Here was our target, a bacteriohemerythrin from Anaeromyxobacter: MWIQWHSGHAVGIDSIDAKQRDLLHRTNRLVETVRAGRVDEAVTRLELLRVAAEAQFIEEEAKLRQAGARSLARHAHEHERFLSDLDELVDSVTRRGLVALQEVRFTSWLPRWIDIHVARTHGDLASLAPSRAAPALTARVAADRVA

And here was the starting design, an 85-residue minibinder: RRRGLYRWTAEQRAAARSLLDYFRDYDRLFPDPDPDVRAAAAPRIDEAIRILERLVAVSSGEYVPDDDLDRLNDLLFEIDELMDR

This is the structural model for those sequences.
Amino acid sequence: MWIQWHSGHAVGIDSIDAKQRDLLHRTNRLVETVRAGRVDEAVTRLELLRVAAEAQFIEEEAKLRQAGARSLARHAHEHERFLSDLDELVDSVTRRGLVALQEVRFTSWLPRWIDIHVARTHGDLASLAPSRAAPALTARVAADRVA
Amino acid sequence: RRRGLYRWTAEQRAAARSLLDYFRDYDRLFPDPDPDVRAAAAPRIDEAIRILERLVAVSSGEYVPDDDLDRLNDLLFEIDELMDR
């Protein structure tokens, strides 16, 4: 297991959390495939990871846009860079097979990028999640107005 | 900064060690040395070695500098492109 889902990855938005969890799972499967030297399977898993990541990024950007978040432009730029990096990896593995130069990119850079991205995106989106304390806060506000 | 929730693992450290050892065996890396390609690649390999030495020194369970992984990713792409010539 190269990266594990933690409760700290959860934003509290079910659709985003489900996609993030799926992205981590896909990353682990890809890294295992790469370490096994299965070239054609690795290209397929990279292409599917790229599709899943793009779908995740579209939803994240939509949520940030709806919220008017100032971080939207930064997230969109980081998303484009990451997808470009994945396209470069697809091209490299397709041209050369799996070579030693790529291993740390798969075992270390990729899982680390996803972990950091999830932490930063969830920090920006967590304010959009439903509050569990809302009923108690509503009751306290009503009591204050009566007083 | 860009600190994730995920800590450096023994498997990641071992992968970094393996790549460091690979780059230190320069003759194996360039078995048919075009002098121009070797000259362009050498400063990038030297920088990658310095980054890998730092990564290998990070104990399992600690955090690695995320700038080091990003820079290493860029260097590995550039080295890969140079070696394709």
């Amino acid at each position: 297991m190269w990266i594990q889902w933690h409760s700290g990855h959860a934003v509290g938005i079910d659709s985003i959390d489900a996609k993030q969890r799926d992205l981590l799972h896909r990353t682990n499967r890809l890294v295992e495939t790469v370490r096994a030297g299965r070239v054609d399977e690795a290209v397929t898993r990279l292409e599917l990871l790229r599709v899943a990541a793009e779908a995740q990024f579209i939803e994240e950007e939509a949520k940030l846009r709806q919220a008017g978040a100032r971080s939207l432009a930064r997230h969109a730029h980081e998303h484009e860079r990451f997808l470009s990096d994945l396209d470069e990896l697809v091209d490299s593995v397709t041209r050369r097979g799996l070579v030693a130069l790529q291993e740390v990119r798969f075992t270390s850079w990729l899982p680390r990028w996803i972990d950091i991205h999830v932490a930063r995106t969830h920090g920006d989106l967590a304010s959009l999640a439903p509050s569990r304390a809302a009923p108690a806060l509503t009751a306290r506000v009503a009591a204050d107005r009566v007083a | 900064r860009r600190r994730g929730l995920y800590r450096w693992t023994a498997e990641q450290r071992a992968a970094a060690r393996s790549l460091l050892d690979y780059f230190r065996d320069y003759d194996r890396l360039f078995p048919d040395p075009d002098p121009d390609v070797r000259a362009a690649a050498a400063p990038r390999i030297d920088e990658a070695i310095r980054i890998l030495e730092r990564l290998v020194a990070v104990s399992s369970g600690e955090y690695v500098p995320d700038d080091d992984l990003d820079r290493l990713n860029d260097l590995l792409f550039e080295i890969d492109e140079l070696m394709d010539r």

The site was a mostly helical face of the target. Ala100, Leu101, Val104 and Trp109 offered nonpolar surface, with Trp2 off to one side. Among and around them lay charged residues, including Asp85, Glu88, Arg95, Arg96, Arg105 and Arg112. The binder met this face mainly with its first and third helices.

Every structure and binding effect you will meet here was computed, and none was measured. A script chose the mutations, and each trial was built on and compared with the best design so far.

## Trial 1: position 12

We began in the binder's first helix with p.Gln12Glu. The glutamine packed against the target's Trp2 and hydrogen-bonded to the backbone of Thr107.

For the p.Gln12Glu variant, predicted affinity declined sharply, so we kept the starting design. No reliable bound arrangement emerged. Glutamate has nearly the same shape as glutamine, but it is charged and cannot donate a hydrogen bond, which may be what the target's backbone needed.

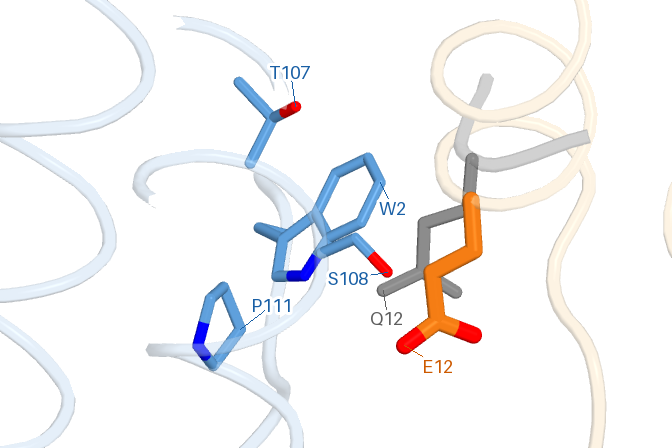
The binder's p.Gln12Glu near Trp2, Thr107, Ser108 and Pro111, with the old side chain gray, the new one orange and target residues blue. Each close-up shows one of several predicted models, with close polar atoms joined by dashes; only those that persist from model to model count as bonds in the text.

## Trial 2: position 22

Further along that helix came p.Tyr22Glu. The tyrosine rested against the target's Ala100.

When this mutation was made, predicted binding went up, and Glu22 was carried forward. The glutamate still lay against Ala100, so the local contacts did not explain the gain. Perhaps an extra negative charge suited this arginine-rich face, although the new residue formed no salt bridge.

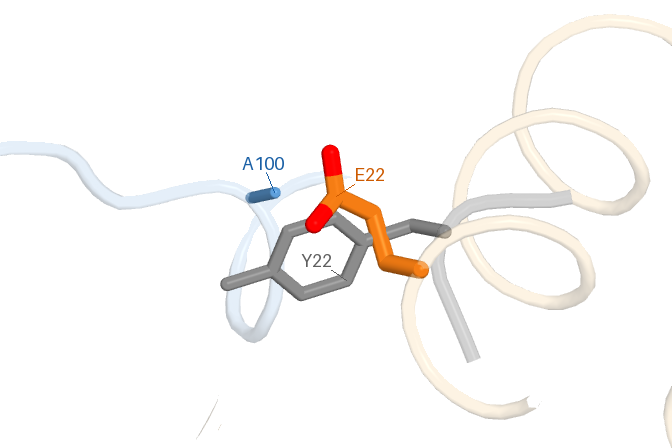
The binder's p.Tyr22Glu beside the target's Ala100.

## Trial 3: position 73

Now to the third helix, and p.Asn73Phe. The asparagine hydrogen-bonded to the target's Asp85 and Arg105 and packed against Trp109.

Modelled affinity following p.Asn73Phe turned out higher, and this became the best design so far. The phenylalanine gave up those hydrogen bonds and packed against Ser108 and Trp109. The whole binder shifted: its Leu19 reached the target's Ala100 and Leu101, its Asp70 formed a salt bridge with Arg112, and its Leu5 left the target's N-terminal region. A broad nonpolar ring probably suited the tryptophan, though the new seating may have contributed too.

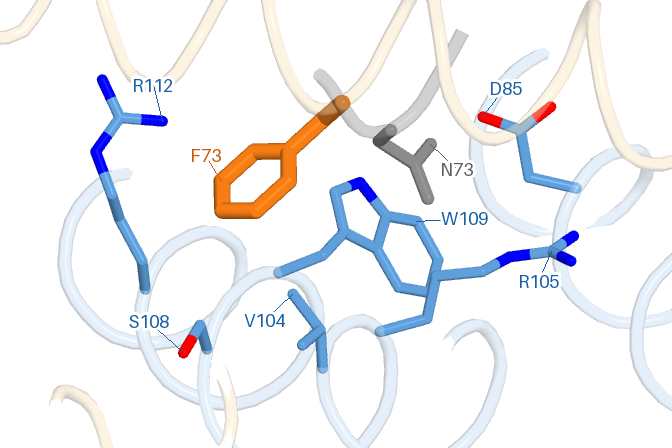
The binder's p.Asn73Phe among the target's Asp85, Arg105, Ser108 and Trp109.

## Trial 4: positions 16 and 80

Here p.Ala16Gly and p.Asp80Trp came together. Ala16, in the first helix, only grazed the target's Val104. Asp80, in the third, formed salt bridges with Arg96 and Arg105, hydrogen-bonded to Ser92 and Gln102, and packed against Leu101.

For this variant, computed affinity fell steeply, and we discarded it. The complex could not be modelled with confidence. A bulky, neutral tryptophan could well have disrupted that polar network, but glycine also tends to weaken helices, and we could not separate the two effects.

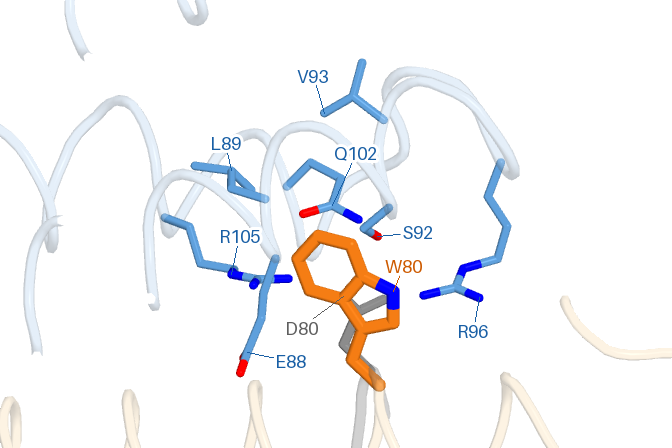
The binder's p.Asp80Trp, laid onto the earlier design's pose, near the target's Ser92, Arg96, Gln102 and Arg105.

## Trial 5: position 19

Next was p.Leu19Lys, in the first helix. The leucine nestled against the target's Ala100, Leu101 and Val104.

With lysine there, predicted binding went far down, so Leu19 stayed. There was no dependable pose to inspect. The likely trouble was burying a charge against nonpolar side chains that could not replace the water around it.

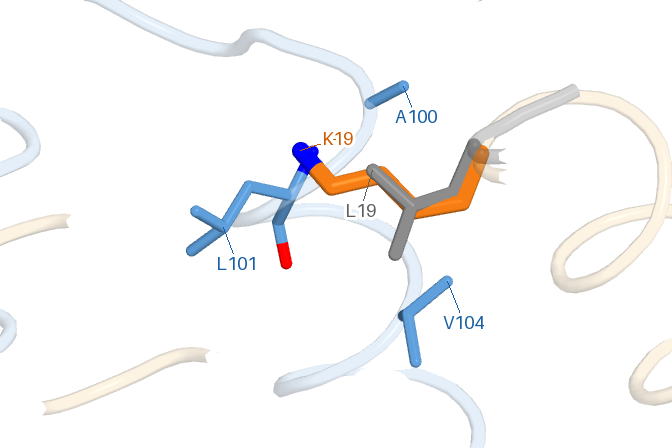
The binder's p.Leu19Lys, laid onto the earlier design's pose, beside the target's Ala100, Leu101 and Val104.

## Trial 6: position 73

We returned to the third helix with p.Phe73Val. The ring lay against the target's Ser108 and Trp109.

Expected affinity following p.Phe73Val turned out lower, and we kept phenylalanine. Valine still touched Trp109 but no longer reached Ser108. Being nonpolar was apparently not enough: the larger ring probably covered this surface better, and valine is also less comfortable in a helix.

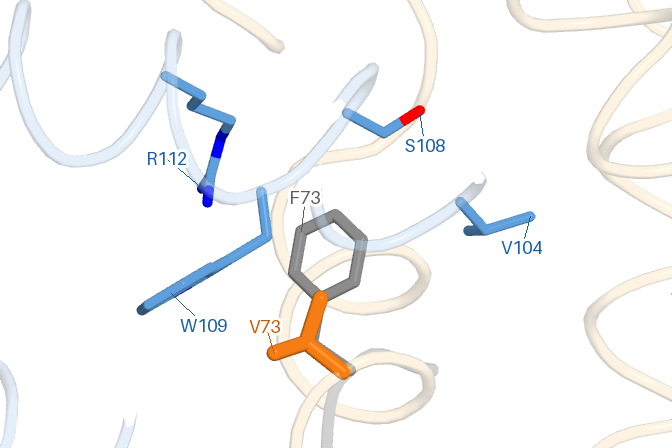
The binder's p.Phe73Val near the target's Val104, Ser108, Trp109 and Arg112.

## Trial 7: position 69

One helical turn earlier came p.Leu69Lys. This leucine packed against the target's Arg112.

For the p.Leu69Lys variant, predicted affinity dropped heavily, and the mutation was rejected. The binder found no convincing placement. A leucine can lie along an arginine's hydrocarbon stem, whereas lysine would presumably bring one positive charge up against another.

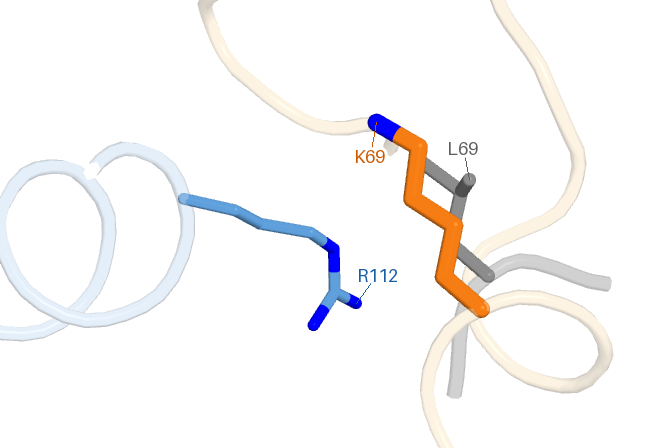
The binder's p.Leu69Lys beside the target's Arg112.

## Trial 8: position 84

Near the end of the third helix we tried p.Asp84Glu. The aspartate formed salt bridges with the target's Arg95 and Arg96.

When the side chain was lengthened, modelled binding stayed put, and Asp84 remained. Glutamate kept both bridges and added packing against the same arginines. Their flexible side chains could probably accommodate either length.

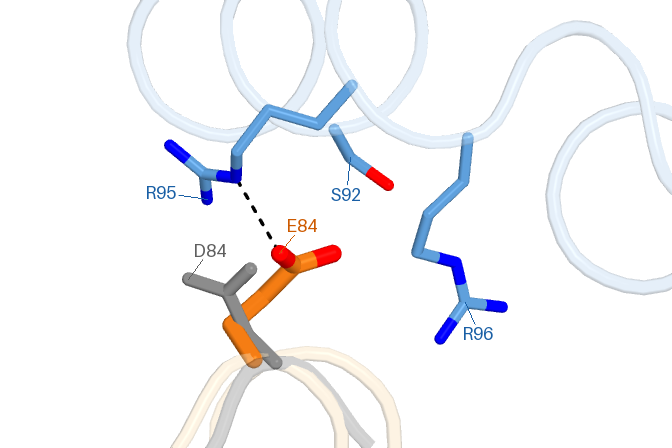
The binder's p.Asp84Glu near the target's Ser92, Arg95 and Arg96.

## Trial 9: position 76

In the middle of that helix came p.Leu76Tyr. The leucine sat against the target's Leu101, Val104 and Arg105.

Computed affinity following p.Leu76Tyr turned out much lower, so we retained leucine. No trustworthy complex was obtained. This spot was probably too snug for a long, rigid ring tipped with a hydroxyl. Notice that an aromatic residue had helped just one turn away, at position 73.

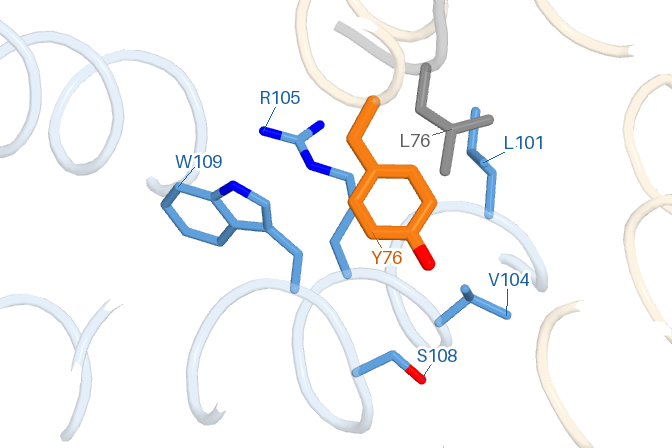
The binder's p.Leu76Tyr among the target's Leu101, Val104, Arg105 and Trp109.

## Trial 10: positions 46 and 81

This trial paired p.Asp46Glu, in the second helix, with p.Glu81Arg, in the third. Neither original residue made lasting contact with the target.

For the double variant, predicted affinity improved, and both mutations were carried forward. Glu46 still made no steady contact, while the binder's new Arg81 packed against the target's Glu88 and formed a salt bridge with it. Reversing the charge near an acidic residue was the more plausible source of the gain, but neither mutation was tested alone.

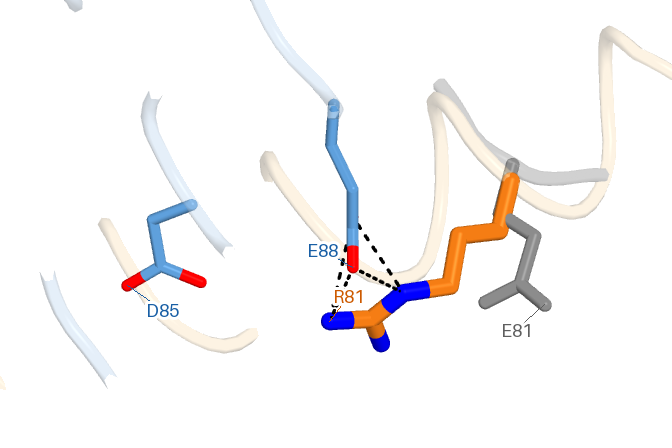
The binder's p.Glu81Arg near the target's Asp85 and Glu88.

## Trial 11: positions 15 and 59

Another pair followed, p.Ala15Tyr and p.Ser59Pro. Ala15, in the first helix, touched the target's Glu103. Ser59 lay in a loop with no consistent target contact.

When both were introduced, expected binding went down a long way, and we set the pair aside. Tyr15 packed against Val104 and hydrogen-bonded to Thr107, while Pro59 stayed clear of the target. The binder shifted, losing the hydrogen bond from its Gln12 to Thr107 and the packing of its Leu19 on Leu101. Either the bulky ring or a stiffened loop might have moved it.

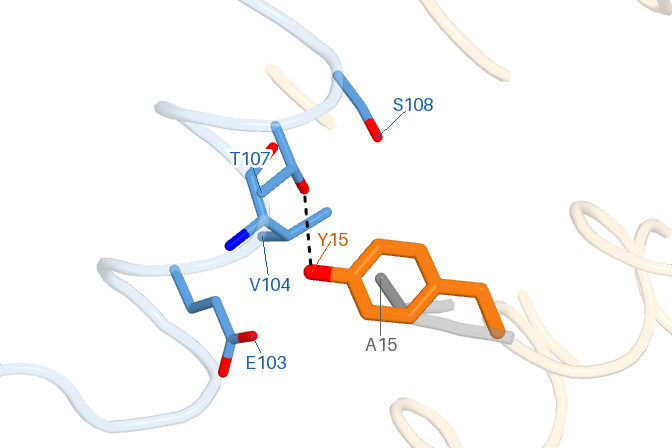
The binder's p.Ala15Tyr near the target's Glu103, Val104, Thr107 and Ser108.

## Trial 12: position 50

Then came p.Arg50Ala, in the second helix. The arginine had no regular partner on the target.

Predicted affinity following p.Arg50Ala turned out essentially unchanged, and Arg50 stayed. Alanine made no steady contact either, as you might expect away from the interface. The binder's Glu22 lost touch with the target's Ala100, at no evident cost.

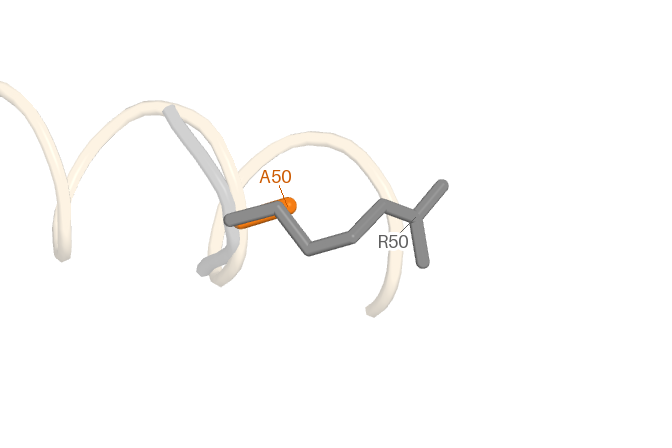
The binder's p.Arg50Ala, with no target residue close enough to be drawn.

## Trial 13: position 15

Now we took p.Ala15Tyr on its own, again replacing the alanine that touched the target's Glu103.

For this variant, modelled affinity held steady, so we did not adopt it. Tyrosine packed against Glu103 and Thr107. There was evidently room for the ring, which suggested that the loss in trial 11 came from the proline, or from the two mutations acting together.

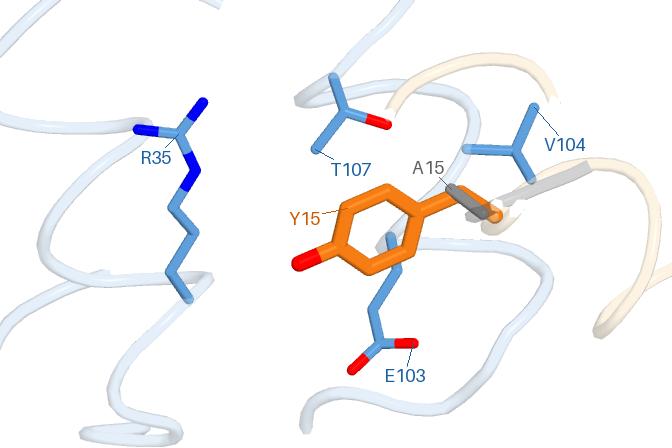
The binder's p.Ala15Tyr near the target's Arg35, Glu103, Val104 and Thr107.

## Trial 14: position 84

With p.Asp84Asn, we removed the charge that paired with the target's Arg95 and Arg96.

When that mutation was made, computed binding stayed about where it was, and we kept aspartate. Asparagine only brushed Ser92, Arg95 and Arg96. The lost salt bridges apparently added little, perhaps because water competes well for charges at the edge of an interface.

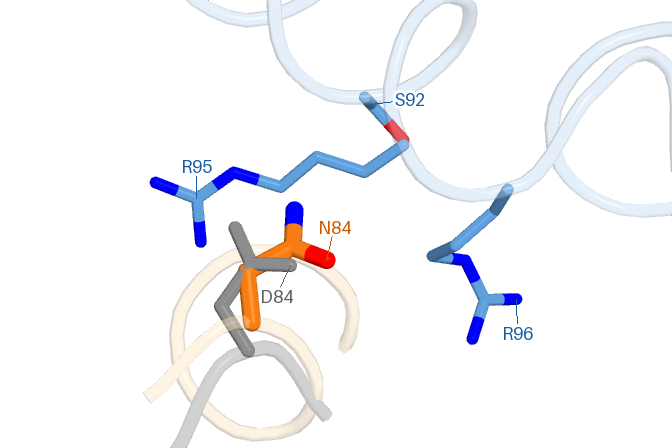
The binder's p.Asp84Asn near the target's Ser92, Arg95 and Arg96.

## Trial 15: position 83

Next door was p.Met83Phe. The methionine packed against the target's Arg96 and shared a backbone hydrogen bond with it.

Predicted affinity following p.Met83Phe turned out much the same, and Met83 remained. Phenylalanine kept the hydrogen bond but lost the packing, which therefore seemed to matter little.

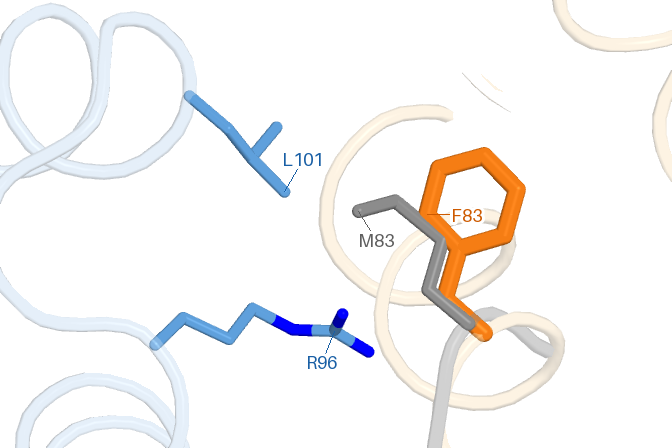
The binder's p.Met83Phe near the target's Arg96 and Leu101.

## Trial 16: positions 15 and 84

We then combined p.Ala15Tyr and p.Asp84Asn. The alanine touched the target's Glu103, and the aspartate bridged to Arg95 and Arg96.

For the combined variant, expected affinity held level, and neither mutation was kept. Tyr15 again packed against Glu103 and Thr107, and Asn84 hydrogen-bonded to Arg96. The binder's Asp80 also lost its salt bridge to Arg96, another hint that pairing with this arginine was dispensable.

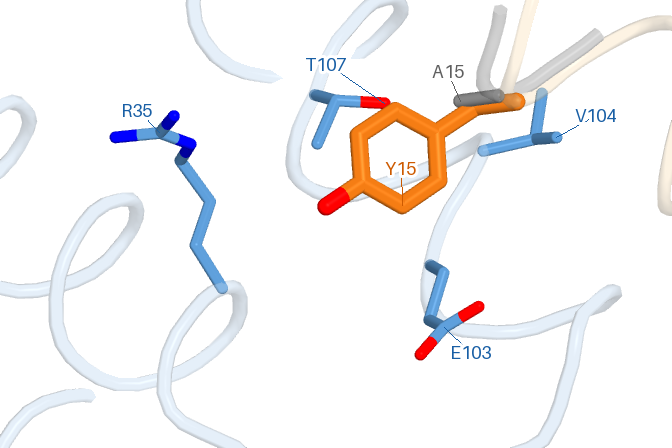
The binder's p.Ala15Tyr, from the combined variant, near the target's Arg35, Glu103, Val104 and Thr107.

## Trial 17: position 83

With p.Met83Leu, we revisited the methionine that packed against the target's Arg96 and made a backbone hydrogen bond to it.

When leucine went in, predicted binding stayed put, and methionine was retained. Leucine made only glancing contact with Arg96. Taken with the phenylalanine result, this suggested that little depended on the side chain here.

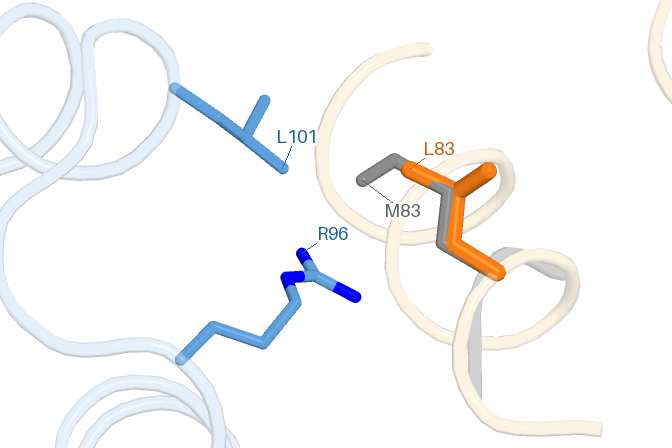
The binder's p.Met83Leu near the target's Arg96 and Leu101.

## What the target wanted

The overall best was the design from trial 10, carrying p.Tyr22Glu, p.Asp46Glu, p.Asn73Phe and p.Glu81Arg. It was predicted to bind far better than the starting design, with a confidently modelled interface.

Here was its sequence: RRRGLYRWTAEQRAAARSLLDEFRDYDRLFPDPDPDVRAAAAPRIEEAIRILERLVAVSSGEYVPDDDLDRLFDLLFEIDRLMDR

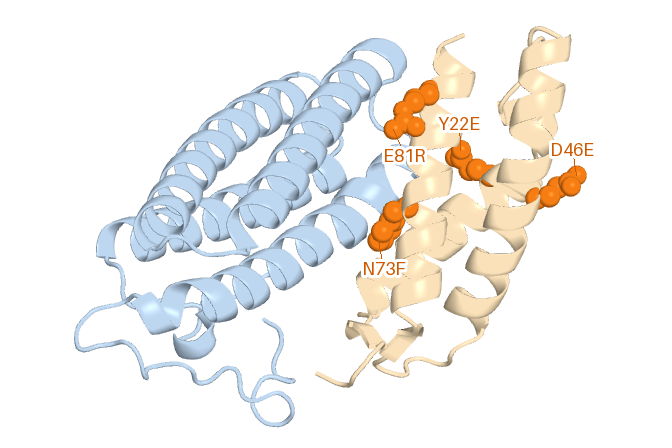
The final complex, with the target pale blue, the binder pale orange and side chains that differ from the start as orange spheres.

So what should you take away? The predictions favored a well-fitted nonpolar center: the binder's Leu19 and Leu76 against the target's Leu101 and Val104, Leu69 along Arg112, and Phe73 against Ser108 and Trp109. At position 73, the ring beat both asparagine and valine.

Around that center, they favored a neutral Gln12 at the backbone of the target's Thr107, and glutamate over tyrosine at position 22, for unclear reasons. On less direct evidence, from paired mutations, they supported the binder's Asp80 near the target's Ser92 and Arg105, and its Arg81 opposite Glu88. Positions 15, 50, 83 and 84 tolerated the single mutations we tried, without predicted gain.

The changes to avoid, by these predictions, were lysine at 19 or 69, glutamate at 12 and tyrosine at 76. The same went for glycine at 16 paired with tryptophan at 80, and for proline at 59, at least alongside tyrosine at 15.